The nanobody in this story covered a patch of BolA-like protein 3 from Diploscapter pachys where a helix lies beside an exposed strand. The helix offers a mix of charged and polar side chains, the strand offers backbone hydrogen bonds, and hydrophobic residues sit between them.

The target: MLSSGIRHFARSLCSAASKGEKLLESELRKGIEGIKHIKVEDVSGGCGASYAIQVEAASFKGLTKVQQHRRVTDTLGEHIKNIHAVTIVTKAV

The starting nanobody: QVQLVESGGGLVQVGGSLRLSCVVSGSISSRSALGWYRQAPGKRREMVADILGSNIFFYAGSVKGRFTISRDNAKKTSYLQMNNVKPEDTGVYYCRLDDRGAYWGQGTQVTVSS

Here is the predicted structure of the unmutated complex.
């Protein structure tokens, strides 16, 4: 059961995309105050391998982009450590 | 001693592409962040893209979908692929390393012309 073949079959067998998206969104809502807009999208065809995350929050006001990004990665913690790729966009609103 | 040297800047036409490179001398930890910032005349230096470790990517909203950051750990190099460039992308581009402190390159000029 090797990784090279799993990407093709995992796309057709993946049914957990909404669970991964909702898990990450739930963690972000718990750890970041003042969220005005949040989007968590599985961009790997539903396999939970890659996510695009957008967070716009009032609590980001006065923070540098580095500080905003750190708030996001600290909040997600171990949930994103083993994910193949995570792309994050933050905005202070 | 850690030093960062940018290259690949220059003149590029609107809608064109350009790839910037940043070579790091010295050790880089697996949890370091490598990034690109830019500064247009009269404006603050702003974050463009950043990669933390190997798998966490950050982009300014204004470049998302047009620019791609990557790193090659064997070459100790980060790249910024700039596609579909716009006049507002003009500025001095600085490489940044965040690894037990912040280190900056001297910058490379990118000029987008019509």
């Amino acid at each position: 059961m090797l990784s090279s073949g799993i990407r093709h079959f995992a796309r057709s067998l993946c049914s957990a995309a909404s669970k991964g998206e909702k898990l990450l969104e739930s963690e972000l809502r718990k750890g970041i105050e003042g969220i005005k807009h949040i989007k968590v999208e599985d961009v790997s065809g539903g396999c939970g391998a890659s996510y695009a995350i957008q967070v716009e929050a009032a609590s980001f006001k006065g923070l540098t982009k580095v500080q905003q990004h750190r708030r996001v990665t600290d909040t997600l913690g171990e949930h994103i450590k083993n994910i193949h790729a995570v792309t994050i966009v933050t905005k202070a609103v | 001693q850690v030093q960062l040297v940018e290259s690949g800047g220059g003149l590029v036409q609107v809608g064109g592409s350009l790839r910037l490179s940043c070579v790091v001398s010295g050790s880089i930890s697996s949890r370091s962040a490598l990034g690109w910032y830019r500064q247009a005349p009269g404006k603050r230096r702003e974050m463009v893209a950043d990669i933390l470790g190997s798998n966490i990517f950050f982009y300014a909203g204004s470049v998302k979908g047009r620019f791609t950051i990557s790193r090659d750990n064997a070459k100790k190099t980060s790249y910024l692929q700039m596609n579909n460039v716009k006049p507002e992308d003009t500025g001095v581009y600085y490489c940044r390393l965040d690894d037990r402190g912040a280190y900056w390159g001297q910058g490379t000029q990118v000029t987008v012309s019509s």

Numbering runs sequentially along each chain, not by an antibody scheme. Every structure and every effect on binding described here was computed, not measured.

At the start, the binder's CDR2 loop ran along the target strand, pairing backbones with V86 and I88. From the framework, M47 touched target K65 and H69, and K64 touched target V89. Each variant was compared with the working design, the best one up to that point.

The model suggested that A33W, in CDR1, raised affinity for the target. The alanine had made no steady contact, whereas tryptophan lay against H69, R70 and T73 on the target helix. Binder D98 also gained a salt bridge to R70, while I56 lost touch with T73. The broad ring probably covered surface that a methyl group could not reach. A33W was carried forward.

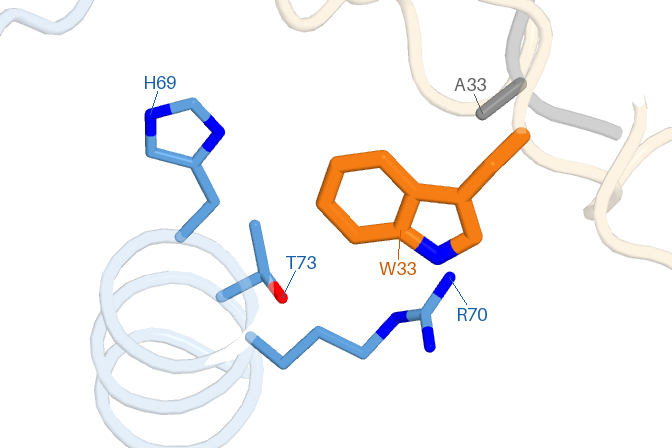
A33W beside target H69, R70 and T73, with the old side chain gray, the new one orange and target residues blue. In every panel, a dashed line is a polar contact in that particular model; only those that persist from model to model count as bonds in the text.

The Y59L variant, edited in CDR2, was predicted to bind far less tightly than the working design. The tyrosine had rested on target T87, but with leucine the model could not place the binder with confidence, leaving no new contacts to explain the drop. Tyrosine stayed.

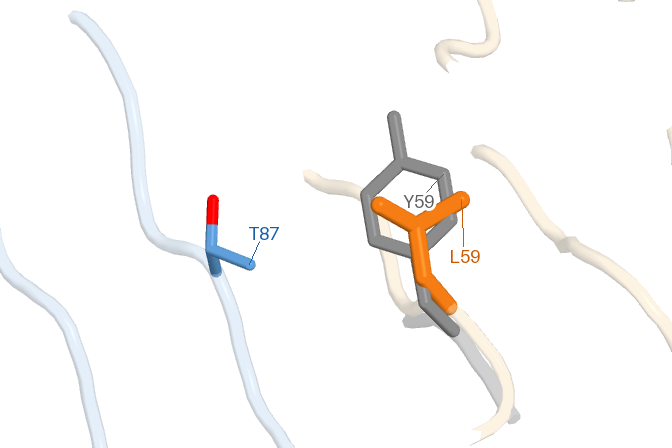
Y59L near target T87, with the variant laid onto the earlier design's pose.

Swapping in I56V and F57M together gave a stronger predicted binder. Valine kept isoleucine's contact with target I80. Methionine gave up phenylalanine's contact with A85 but preserved the backbone hydrogen bonds to V86 and I88. Nearby, binder F58 reached V72 and T90, and D50 formed a salt bridge with R70. Slimmer side chains may have let the loop settle better, though neither edit could be credited alone. Both joined the working design.

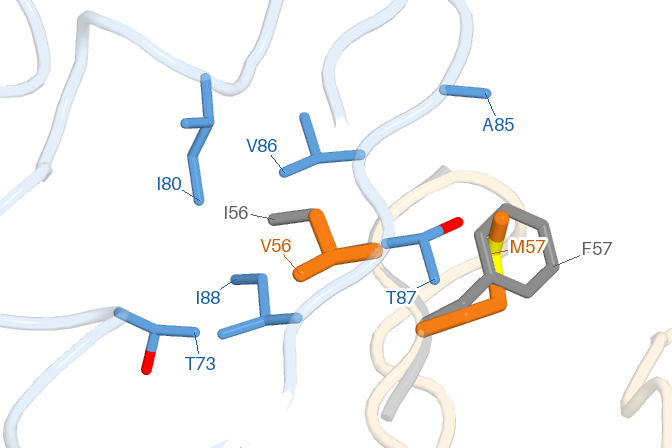
I56V and F57M among target T73, I80 and A85 through I88.

When V56M and M57F were introduced, predicted binding declined steeply. M56 touched target T73 and V86 as well as I80, and F57 recovered A85. However, binder D50 lost its hydrogen bond to H69 and its salt bridge to R70, and F58 lost V72. The extra bulk seems to have bought local contact at the expense of the fit against the helix.

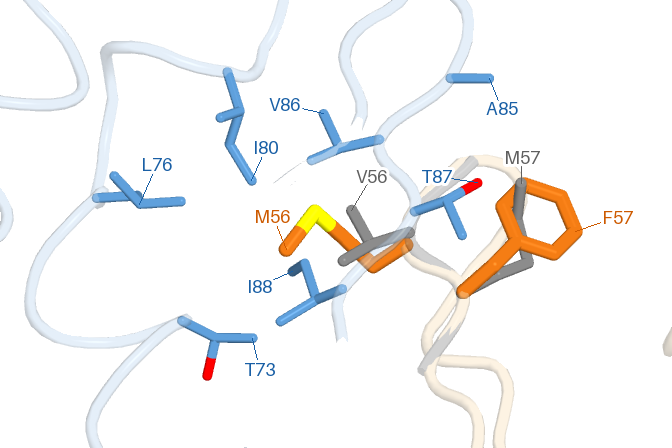
V56M and M57F with target T73, L76, I80 and A85 through I88.

The model suggested that N55L with F58Y left affinity far lower than before, and it offered no reliable pose. N55 had hydrogen bonded to the backbone of target I80 and I83, which a leucine side chain cannot do. F58 had nestled among H69, V72, T73, I88 and T90, where an added hydroxyl might not fit. Either edit could have been responsible.

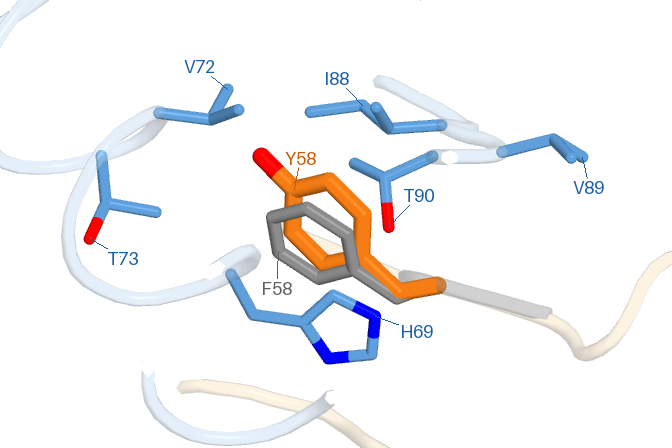
F58Y among target H69, V72, T73, I88 and T90, laid onto the earlier design's pose.

The variant carrying D50N and V56M was also computed to bind much less tightly, again without a trustworthy placement. Asparagine removed the charge that had paired with target R70, and methionine lengthened the side chain facing I80. V56M had now appeared in two heavy losses, which cast suspicion on it, but it had a partner edit both times.

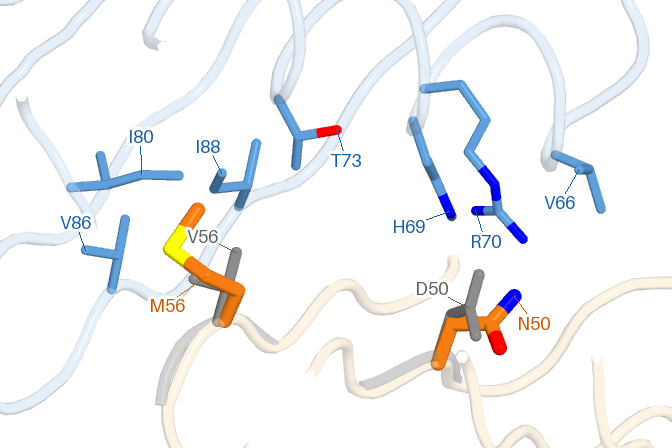
D50N and V56M near target H69, R70 and I80, laid onto the earlier design's pose.

With F58L swapped in, the nanobody ended up a far weaker predicted binder, with no convincing pose. Phenylalanine had spanned the helix (target H69, V72 and T73) and the strand (I88 and T90). Leucine is hydrophobic too, but smaller and branched, so it probably could not fill the same space.

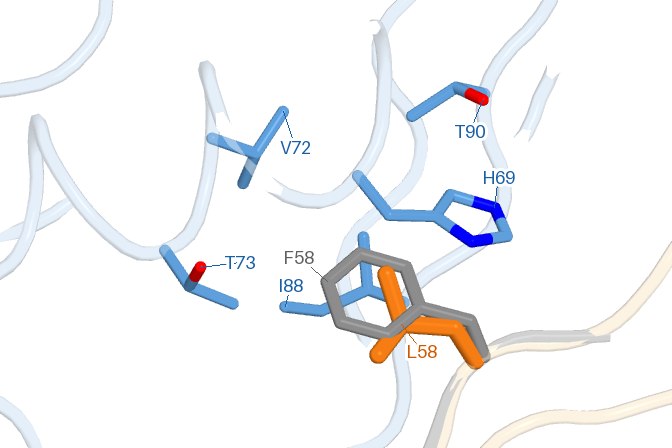
F58L with target H69, V72, T73, I88 and T90.

When F58H was introduced, modelled binding fell sharply and the placement was again uncertain. Histidine keeps a flat ring, but a smaller, more polar one that is a poor match for target V72 and I88. Taken with the leucine result, this suggested that the site needed both the shape and the greasiness of phenylalanine.

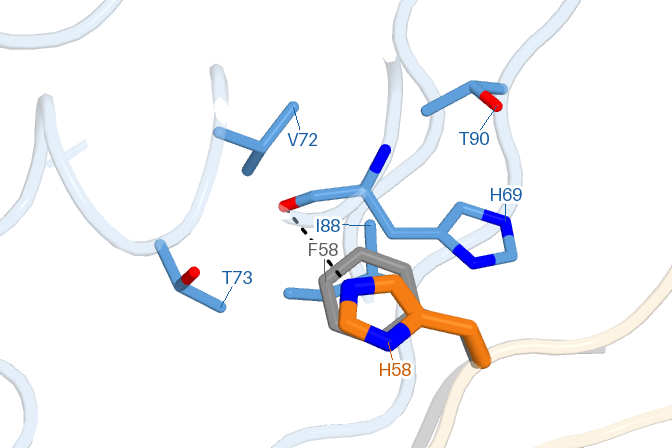
F58H with target H69, V72, T73, I88 and T90.

The model suggested that N55T left affinity about where it was. Threonine lost asparagine's hydrogen bonds to the backbone of target I80 and I83, but touched H84 and kept the main-chain bond to V86. Binder V56 gained V86 and M57 gained T87, while the salt bridge from D50 to R70 disappeared. Gains and losses apparently balanced, and the working design kept N55.

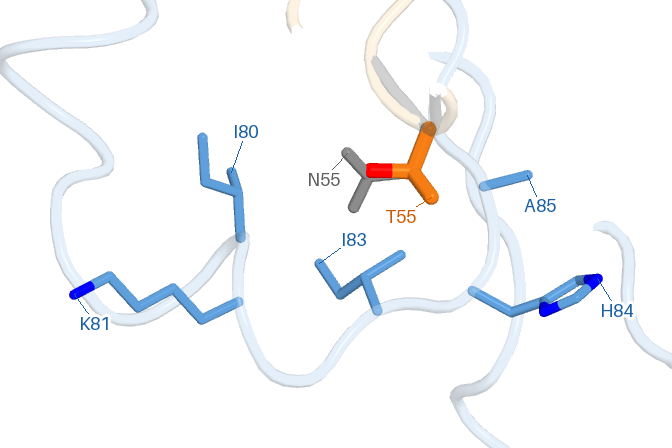
N55T near target I80, I83 and H84.

The S32Y and W33Y variant was predicted to bind less tightly. Binder position 32 made no steady contact with either side chain. Y33 still lay against target H69 and R70, and hydrogen bonded to T73. Binder D50 and D98 picked up contacts with H69 and V66 respectively, but D50 lost its salt bridge and F58 lost V72 and T90. The smaller ring at 33 may have seated the binder less well, although S32Y could have contributed.

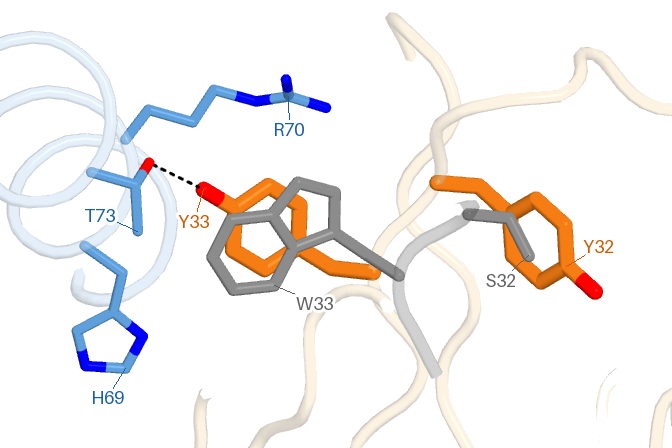
S32Y and W33Y, with target H69, R70 and T73.

Swapping in Y59L, this time alongside V56 and M57, produced a stronger predicted binder. Like tyrosine, leucine rested on target T87 and kept the backbone hydrogen bond to I88, and binder V56 gained a contact with V86. The contacts did not explain why the same edit had fared so badly before. The intervening edits at 56 and 57 may have changed what the loop could accommodate. Y59L was carried forward.

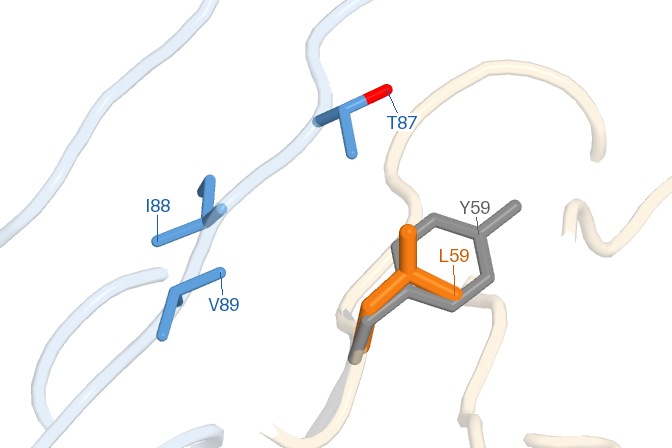
Y59L beside target T87, I88 and V89.

When D50G was introduced, predicted binding declined. The aspartate had hydrogen bonded to target H69, and glycine made no steady contact. Binder W33 lost R70 and T73, and F58 lost V72. Binder R31 gained a salt bridge to D74 and a backbone hydrogen bond with R70, but also brought its positive charge close to that arginine. D50 may therefore have helped hold its aromatic neighbors against the helix.

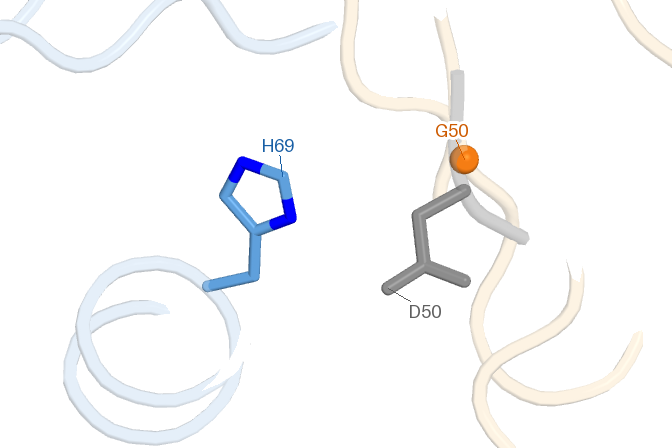
D50G near target H69.

The model suggested that W33T with L59F left affinity far lower. Phenylalanine kept leucine's contacts with target T87 and I88, but threonine lost all of tryptophan's hold on the helix. Also gone were binder D50's bond to H69, L52's contact with T73 and V56's with V86. The missing tryptophan was the likelier cause, though the pairing left that unproven.

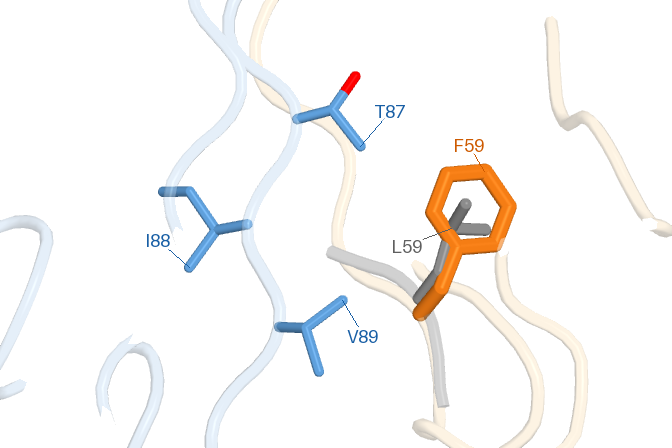
L59F beside target T87, I88 and V89.

The R31W and L59W variant was computed to bind far less tightly. R31 had made no steady contact, and W31 reached target I80 and K81. W59 still touched T87 but lost the backbone hydrogen bond to I88. Binder M47 came away from K65 and H69, D50 lost H69, and R96 moved near the like-charged R70. Either bulky ring could have shifted the binder on its site.

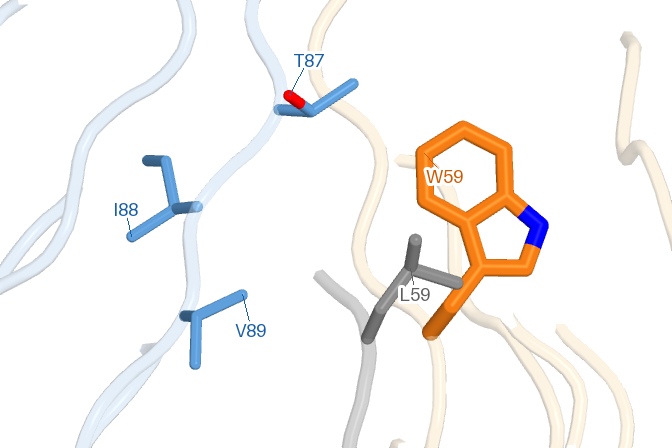
L59W beside target T87, I88 and V89.

Swapping in F58L, now next to L59, again gave a much weaker predicted binder that the model could not confidently place. The change next door had not made the ring between the target's helix and strand any easier to replace.

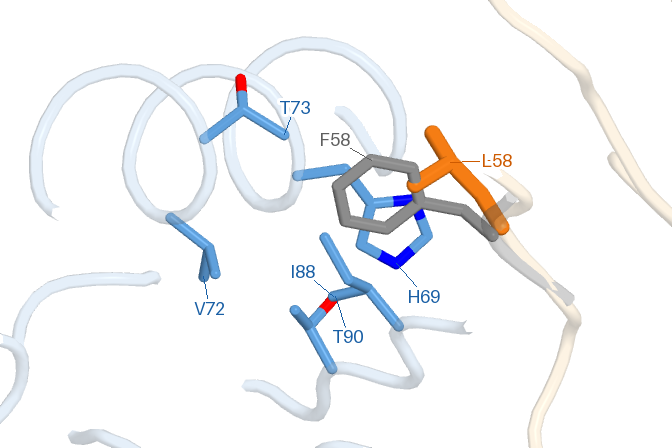
F58L among target H69, V72, T73, I88 and T90.

When M57L was introduced, predicted binding dropped steeply, and no dependable pose emerged. Methionine's steady contacts had been backbone hydrogen bonds to target V86 and I88, which leucine could make in principle, and phenylalanine had made earlier. The contacts therefore did not account for this loss.

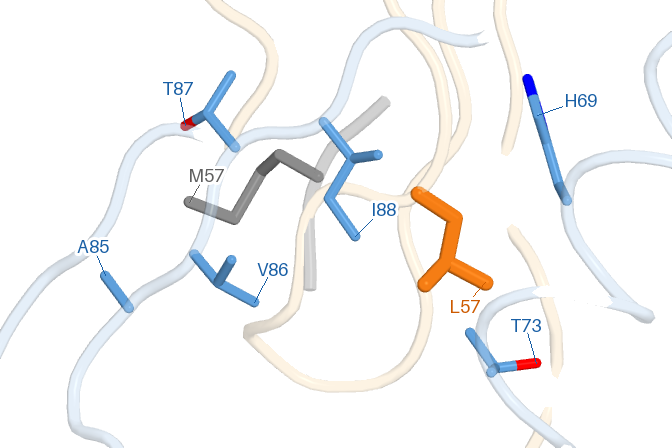
M57L near target A85 through I88, laid onto the earlier design's pose.

The best design overall carried A33W, I56V, F57M and Y59L. It was predicted to bind far better than the starting nanobody, with a confidently modelled interface.

Its sequence: QVQLVESGGGLVQVGGSLRLSCVVSGSISSRSWLGWYRQAPGKRREMVADILGSNVMFLAGSVKGRFTISRDNAKKTSYLQMNNVKPEDTGVYYCRLDDRGAYWGQGTQVTVSS

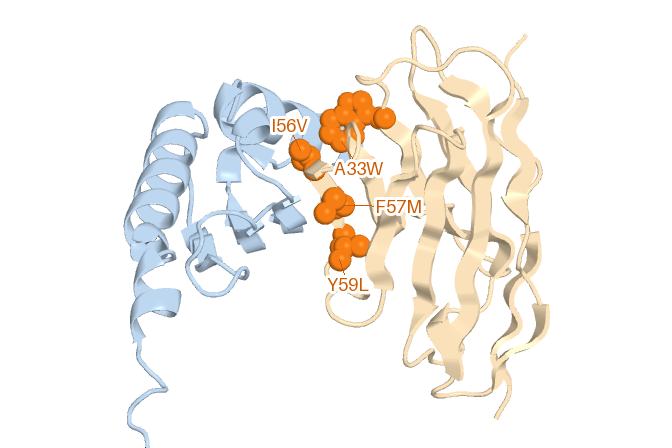
The final complex, with the target pale blue, the binder pale orange and side chains that differ from the start as orange spheres.

For this target, the predictions favor a binder that pairs its CDR2 backbone with strand residues V86 and I88 while covering the adjacent helix. On the binder, they favor phenylalanine at 58 to bridge helix and strand, tryptophan at 33 across target H69, R70 and T73, and aspartate at 50 to hydrogen bond with H69. Framework M47 and K64 flank the site, and D98 supplies a negative charge opposite R70.

Along the loop, the preferred combination is compact valine at 56, flexible methionine at 57 and, with those in place, leucine at 59. Position 55 accepts either asparagine or threonine, both small and polar. The predictions argue against replacing F58, stripping the side chain from 50 or putting leucine at 57. Less certainly, since those edits came in pairs, they also discourage shrinking W33 or adding bulk at 56. New contacts are a poor bargain here if they loosen the hold on the helix or the pairing with the strand.